Designing a nanobody against tRNA pseudouridine synthase A

Target, tRNA pseudouridine synthase A from Synergistales (possibly a single domain): MARYAMQVSYKGKDFSGWQKQPNSRTVQGVLESALELLAGHPVTVYGAGRTDKGVHALGQVASFDLNRHWAPEKLLLAVNAHLPKDVRVMRMRYVDNSFHARYSALWREYVYFIWTGRVCFPHFSDYVWHRKQKWDISKARRACKLFWGTKDYRAFCRKSECPPSAFRTIHKAEVFSRGDLVWFRVRGDSFLTNMVRIMVGTLDYICTGKKDIDYLEELLQGKAERPDAGPTAPADGLFFWRVGYPWSLW

Starting nanobody: QVQLQESGGGLVQAGGSLRLSCAASGSISSFFRVDWDRQAPGKQRELVATILFAGITAYADSVKGRFTISRDNAKNTVYLQMNSLKPEDTAVYYCNARKLRGPDDYDYYWGQGTQVTVSS

A model of the two together, with the target as the first chain:
């Protein structure tokens, strides 16, 4: 029995998310199928975080067990030979049997890309939210600081999937811009369903003048519900960027 | 429904030690992660120490070598031993935990905090 960690990159457009489901194309499903073919036994793949339908990843981390040892470099090449072009294993290594990709993780980081120009390049259109209205970046930066810390994020969770406790800790939330490109970077210990996309949709209301910053303060006081927050921004702009562990994994 | 209660804070001279306790009202054996965080006035809340399932620990660089997180499942308590305390360690210290509810599900719990004040 050998345990592995792998870094997984994927284009989310043609997937029904990470989590395996009956009769749906999922990232977990294609990874498990490729590994089963190579291993000759069923393989369960544990991801550091689930991603919604259409959400991309650069730095998803997953762990799994094989009944025998494979050299990590050979396993990486073999798995990739059996994967569709929209999923790639970027790194592979042995890990200790105490490692778990989800439960050993200290934090997850997402980046969300917004294109604010009148016209969006076709090369970007699958990877951004095209907003034809400029963001007030100074206001965006001030609003983002309200997300920092441990707060009740119930208003930022898909209602049907909100757990009994919606408290989450955000370590960083920042907005950057260069020309017509705006991006939102958020790091937290874990995230609720749709949370980052609702955060971006809520920021869009604030940064385009539909709501003020006080609106965001009220959403974060624990009495707000999902309909009070902004829209769920499109999955196209969202990337699962990186995962942090107690030690350097790569 | 688990409740977390922090204790052990107080006033201490620089170079001194304190031991914080996070007592749970129920079993902690299903907690896969317990954190100690802190927040000084006017500063952002920061992670200080983590204990994960299987006993894996992690620390902020500012406390590494001085602080030790541990758990006692028999007493349903997580501890933060703080040695060689500095005035910069002055903050409210919070305990928070994630308890497994099922294979892919968990609950998040947090306490009210305990004040630590380190005088020079």
């Amino acid at each position: 029995m050998a345990r592995y960690a792998m870094q997984v990159s994927y284009k989310g457009k043609d997937f029904s998310g990470w989590q395996k489901q009956p009769n749906s194309r999922t990232v977990q499903g294609v990874l498990e199928s490729a590994l089963e073919l190579l291993a000759g036994h069923p393989v369960t793949v544990y991801g550091a975080g689930r991603t919604d339908k259409g959400v991309h990843a650069l730095g998803q981390v997953a762990s799994f067990d094989l009944n025998r040892h494979w050299a990590p470099e050979k396993l990486l090449l073999a798995v990739n030979a059996h994967l569709p072009k929209d999923v790639r294993v970027m790194r592979m290594r042995y890990v200790d049997n105490s490692f778990h990709a989800r439960y050993s993780a200290l934090w997850r980081e997402y980046v969300y890309f917004i294109w604010t120009g009148r016209v969006c390049f076709p090369h970007f259109s699958d990877y951004v939210w095209h907003r034809k209205q400029k963001w007030d970046i100074s206001k965006a930066r001030r609003a983002c600081k309200l997300f920092w810390g441990t707060k009740d994020y119930r208003a930022f969770c898909r209602k049907s999937e909100c757990p009994p406790s919606a408290f989450r800790t955000i370590h960083k939330a920042e907005v950057f811009s260069r020309g017509d490109l705006v991006w939102f970077r958020v790091r937290g210990d874990s995230f609720l369903t749709n949370m980052v996309r609702i955060m971006v949709g809520t920021l869009d209301y604030i940064c385009t003048g539909k709501k003020d910053i006080d609106y965001l303060e009220e959403l974060l006081q624990g009495k707000a519900e999902r309909p009070d927050a902004g829209p769920t921004a499109p999955a196209d702009g969202l990337f699962f960027w990186r995962v942090g562990y107690p030690w350097s994994l790569w | 429904q688990v409740q977390l209660q922090e204790s052990g804070g107080g006033l201490v001279q620089a170079g001194g030690s304190l031991r914080l306790s996070c007592a749970a009202s129920g079993s902690i054996s299903s907690f896969f992660r317990v954190d100690w965080d802190r927040q000084a006035p006017g500063k952002q809340r920061e992670l200080v120490a983590t204990i994960l399932f299987a006993g894996i620990t992690a620390y902020a660089d500012s406390v590494k070598g001085r602080f030790t997180i541990s758990r006692d499942n028999a007493k349903n308590t997580v501890y933060l031993q703080m040695n060689s305390l500095k005035p910069e360690d002055t903050a409210v210290y919070y305990c928070n935990a994630r308890k497994l509810r099922g294979p892919d599900d968990y609950d998040y719990y947090w306490g009210q905090g305990t004040q630590v004040t380190v005088s020079s």

The site spans target strand residues such as L106, T150, F167 and R168, and loop residues including Q19, R50, S98 to A105, D189, S190, P246 and W247. Both chains are numbered sequentially, without an antibody numbering scheme. All structures and outcomes here are computed, not measured. Every mutation is in the nanobody, and each candidate is compared with the current lead, initially the starting design.

Would A54W be predicted to bind better or worse than the current lead? Worse. A54 in CDR2 only grazes target S98, and with tryptophan there the model finds no reliable pose. A rigid double ring may fit poorly against this loop.

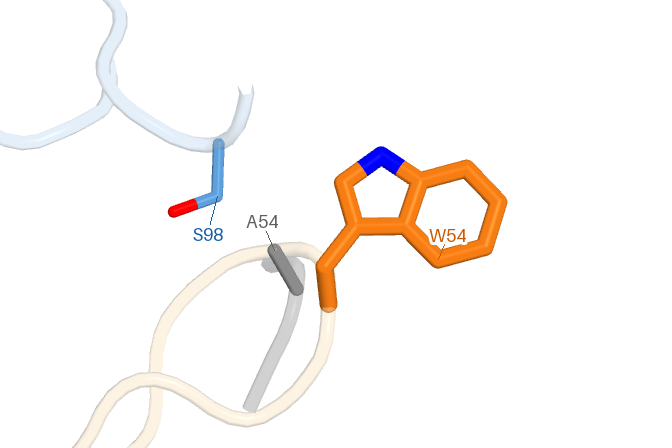
A54W near target S98, with the old side chain gray, the new one orange and target residues blue. In every panel, a dashed line is a polar contact in that particular model; the text follows the consensus of the predictions, so the two can differ.

Is F53Y+Y106D+Y108H deleterious to predicted binding? No, it is advantageous and becomes the current lead. In CDR2, Y53 preserves the packing against target H100 and Y103. In CDR3, D106 trades a hydrogen bond to target S190 for a salt bridge with target R102. H108 gives up the tyrosine's contacts with target T150, S165, F167 and T169, instead resting against R168 and hydrogen bonding to S190. The new charge pair is a plausible benefit, but no mutation can be credited individually.

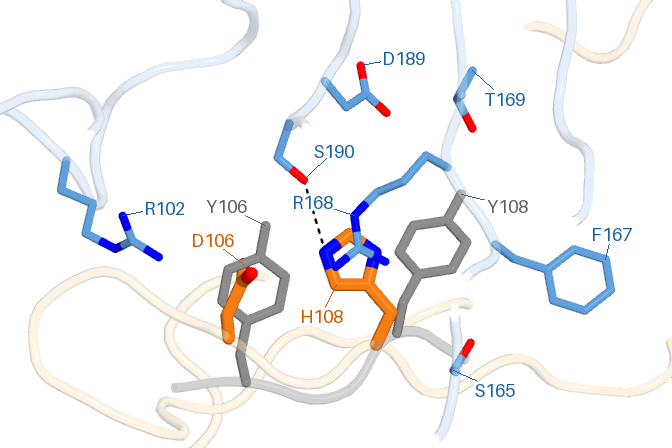
Y108H and Y106D with target R102, S165, F167, R168, T169, D189 and S190.

Is F32Y+L52R+A58F modelled as affinity-enhancing, affinity-reducing or neutral? Strongly affinity-reducing, with no dependable pose. In the lead, F32 in CDR1 lies against target Y103, while CDR2's L52 touches target S104, L106 and P246, and A58 also meets P246. Charge and extra bulk may suit this largely nonpolar patch poorly, though the culprit is unresolved.

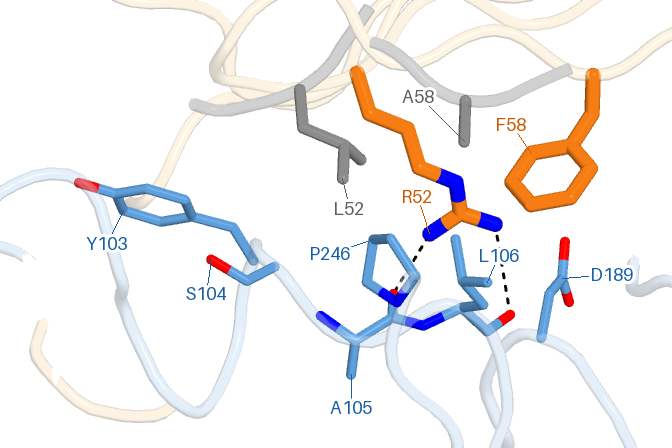
L52R and A58F with target Y103, S104, A105, L106, D189 and P246.

Briefly, what does L100F do to predicted binding? Essentially nothing, so the lead stands. Leucine and phenylalanine at this CDR3 position both pack against target Y103, and the aromatic ring brings no evident advantage.

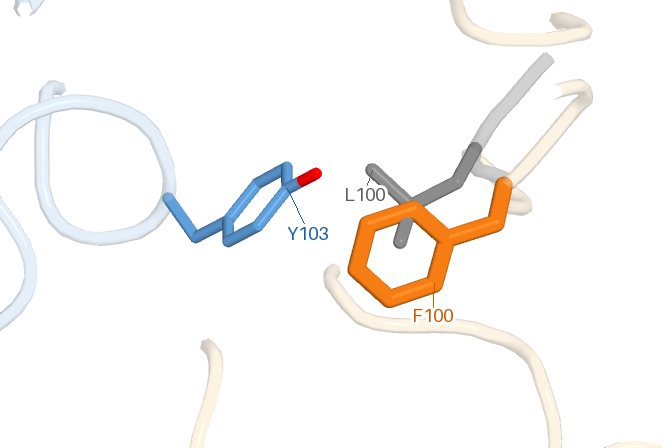
L100F beside target Y103.

Should R33E bind better or worse than the current lead, according to the model? Far worse, and the nanobody can no longer be placed reliably. R33 in CDR1 hydrogen bonds to the backbone of target A105 and L106 and packs against L106, despite lying near the positive target R108. Glutamate is shorter, cannot donate those bonds and would bring negative charge toward target D189, any of which could explain the loss.

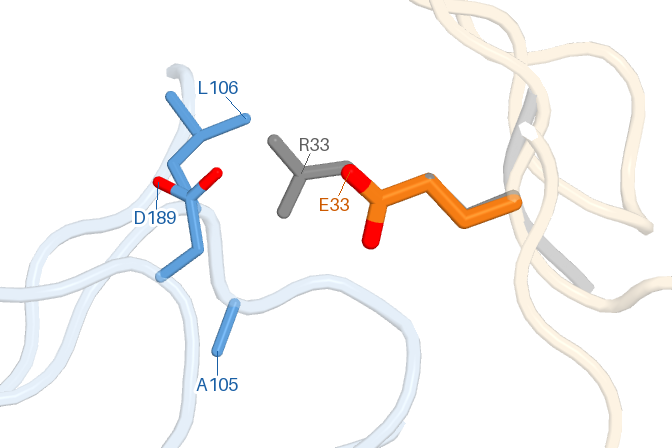
R33E, overlaid on the lead's pose, with target A105, L106 and D189.

Is L52M expected to harm binding? No, it is neutral and is not kept. Methionine reaches the same target residues as leucine, S104, L106 and P246, suggesting that either flexible, nonpolar side chain fits here.

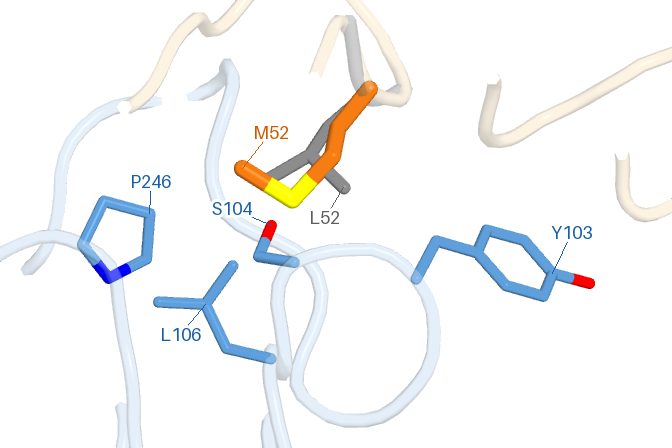
L52M with target Y103, S104, L106 and P246.

Does F32H+P103S+D104E enhance, reduce or preserve computed affinity? It roughly preserves it, and the lead is unchanged. H32 still lays a ring against target Y103. In CDR3, where P103 only brushes target Q19 and R102, S103 makes a backbone hydrogen bond to R102. E104 keeps the aspartate's packing against target R50 but loses Q19. These small changes may cancel, or each may matter little.

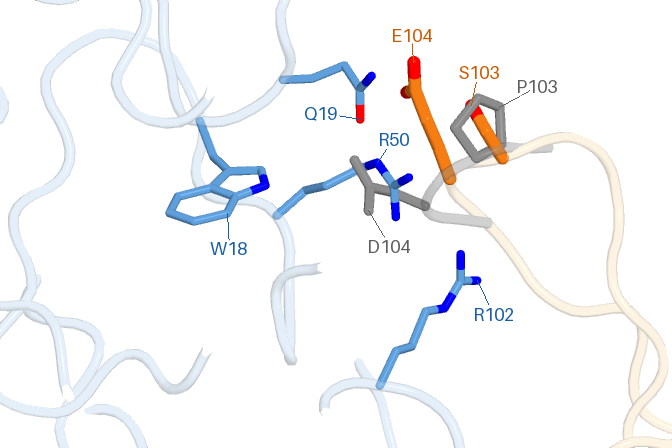
D104E and P103S with target W18, Q19, R50 and R102.

In short, how does F32W+R33G+R101Y affect predicted binding? It impairs it severely, leaving no trustworthy pose. The candidate enlarges the ring facing target Y103, removes the arginine that bonds to the target backbone, and replaces CDR3's R101, which only skims target E161 and P163. Losing R33 is a likely cause given R33E, but this combination cannot establish that.

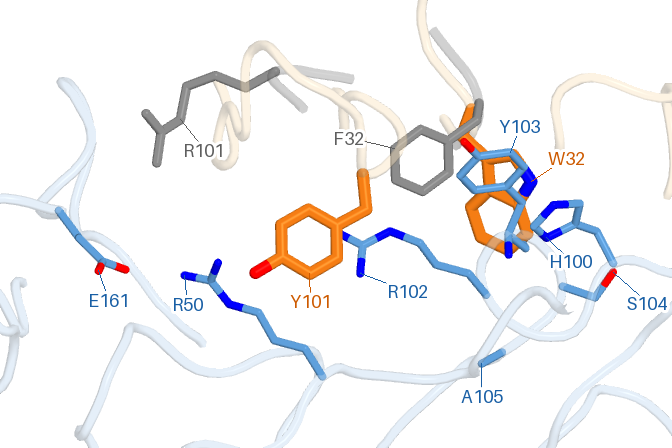
R101Y and F32W, overlaid on the lead's pose, with target R50, H100, R102 to A105 and E161.

Would K99E+D104S be expected to bind better or worse than the current lead? Better, and both CDR3 mutations are carried forward. Neither lysine nor glutamate at 99 has a persistent target contact. The nanobody's S104 still packs against target R50 but drops the aspartate's contact with Q19. These contacts do not explain the gain.

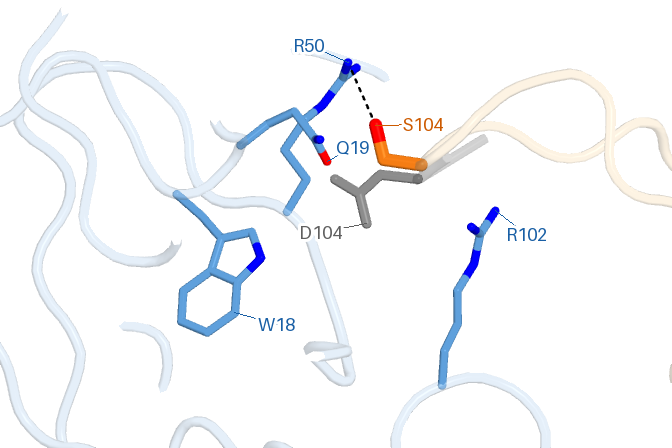
D104S with target W18, Q19, R50 and R102.

Is A54K detrimental to modelled binding? No, it is beneficial and joins the lead. Alanine and lysine both pack against target S98, so no new partner accounts for the improvement. Unlike the tryptophan tried earlier, lysine may bend along the surface while leaving its charge in water.

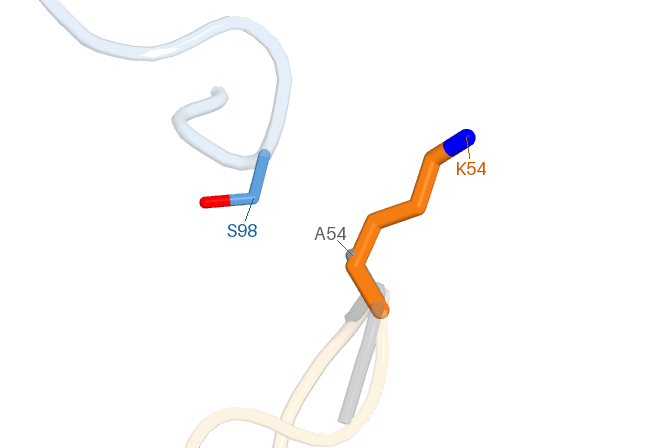
A54K beside target S98.

Does the model class D35P as affinity-enhancing, affinity-reducing or neutral? Neutral, so it is set aside. D35 in CDR1 lies near the similarly negative target D189, and proline removes that pairing without making a lasting contact itself. Nanobody framework residues Q44 and R45 gain contacts, but CDR3's R98 loses its salt bridge with D189, perhaps offsetting any relief.

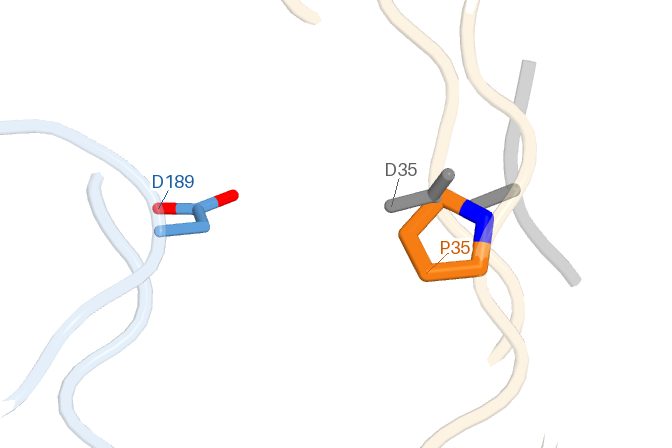
D35P near target D189.

Briefly, what is the predicted effect of D35S on binding? Little or none, and D35 stays. Serine also removes the like-charge pairing and has no stable target contact. Among other shifts, nanobody R33 gains a salt bridge with target D189 but stops packing against L106. With both replacements neutral, the apparent repulsion seems to cost little.

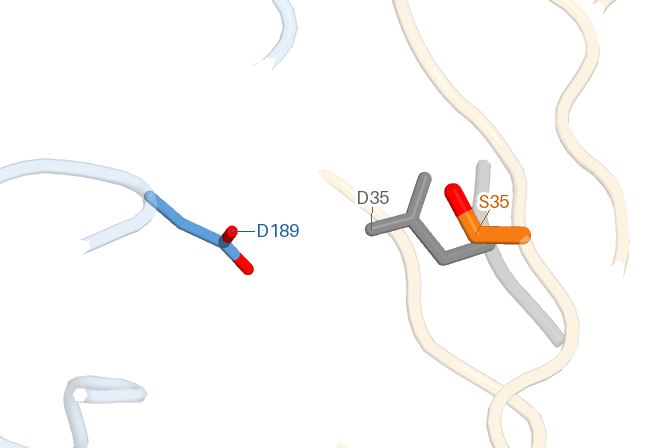
D35S near target D189.

Is Y53R predicted to bind better or worse than the current lead? Worse. Tyrosine packs against target H100 and Y103, whereas arginine retains only Y103, and the neighboring nanobody L52 loses target L106 and P246. An aromatic ring at 53 probably helps seat this part of CDR2.

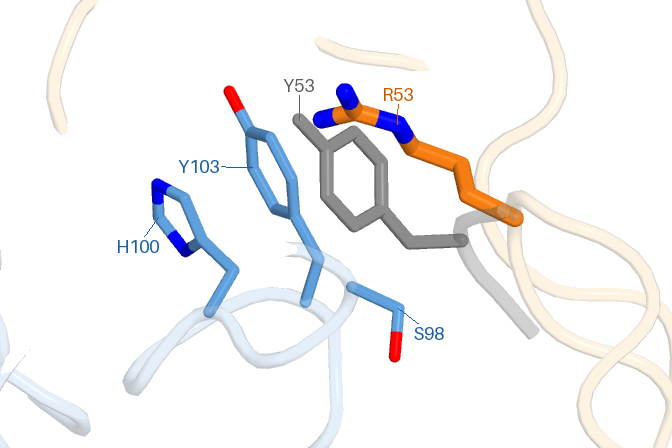
Y53R with target S98, H100 and Y103.

Is L52P+Y53L+S104R deleterious to computed binding? Yes, severely, and no convincing pose emerges. Proline constrains the backbone where L52 meets target S104, L106 and P246, and leucine removes the ring facing target H100 and Y103. Arginine replaces a serine that hydrogen bonds to target R50, potentially bringing positive charges together. Any of these could be responsible.

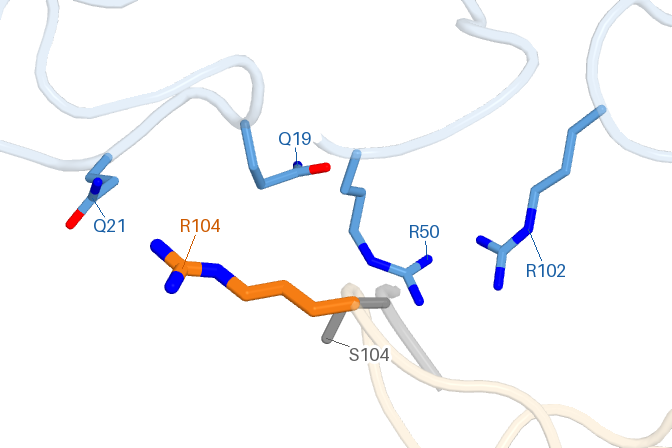
S104R with target Q19, Q21, R50 and R102.

Is L100A predicted to be affinity-enhancing, affinity-reducing or neutral? Affinity-enhancing, and it becomes the current lead. Alanine still touches target Y103. Elsewhere, nanobody R33 gains a salt bridge with target D189, while nanobody P103 packs against target Q19 and nanobody S104 hydrogen bonds to it. Since leucine and phenylalanine perform alike, a much smaller side chain may let CDR3 settle more favorably.

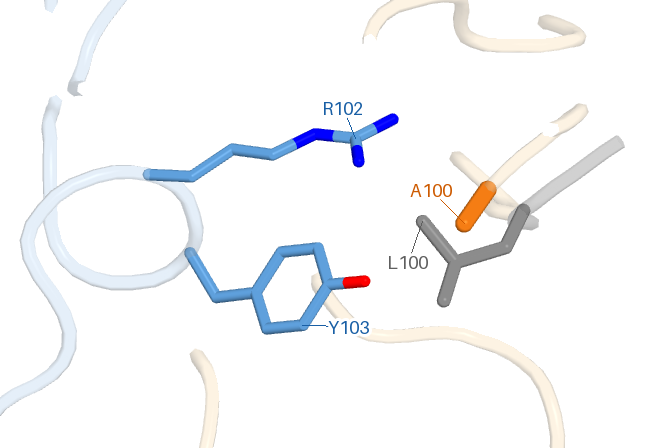
L100A with target R102 and Y103.

In brief, how does I56V+R98K+G102E change expected binding? Hardly at all, so it is not adopted. In CDR2, V56 keeps target P246 and W247 but loses S98. K98 retains the salt bridge to target D189 without arginine's packing, and E102 lacks the glycine's backbone hydrogen bond to target R102. The surviving nonpolar contacts and charge pair may be enough.

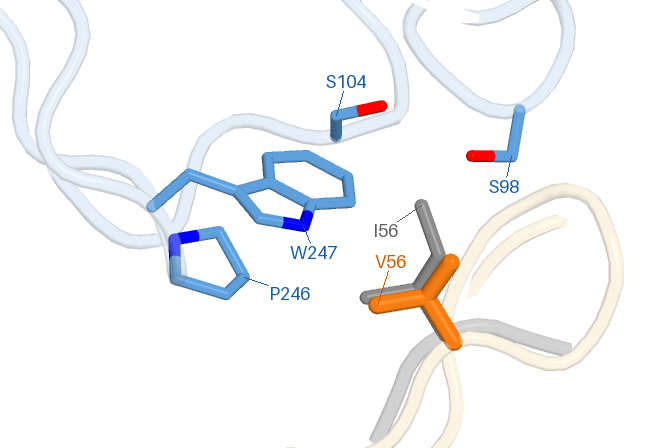
I56V with target S98, S104, P246 and W247.

The best design overall carries F53Y+A54K+K99E+L100A+D104S+Y106D+Y108H. It has a confidently modelled interface and is predicted to bind far better than the starting nanobody.

Final sequence: QVQLQESGGGLVQAGGSLRLSCAASGSISSFFRVDWDRQAPGKQRELVATILYKGITAYADSVKGRFTISRDNAKNTVYLQMNSLKPEDTAVYYCNAREARGPSDDDHYWGQGTQVTVSS

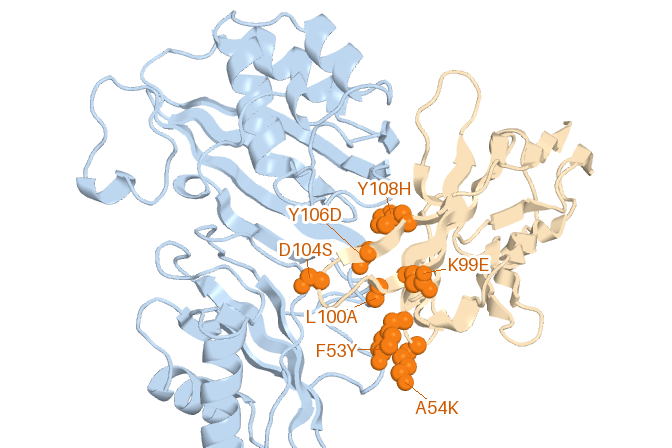
The whole final complex, with the target pale blue, the nanobody pale orange and side chains that differ from the start as orange spheres.

For this target, the predictions favor arginine at nanobody position 33, bonding to the target's L106 backbone and pairing with D189, alongside a positive residue at 98. They favor rings at 32 and 53 and a small alanine at 100 around target Y103, with leucine or methionine at 52 and an aliphatic residue at 56 covering the patch around target P246. Lysine suits position 54, beside target S98. In CDR3, the preferred combination places serine at 104 by target Q19 and R50, aspartates at 105 and 106 against target R50 and R102, and histidine at 108 by target R168 and S190, although none of these is tested alone.

The predictions argue against glutamate at nanobody position 33, arginine at 53 and tryptophan at 54. Arginine or proline at 52, phenylalanine at 58 and arginine at 104 are suspect only as members of unfavorable combinations, and replacing D35 with proline or serine brings no computed gain.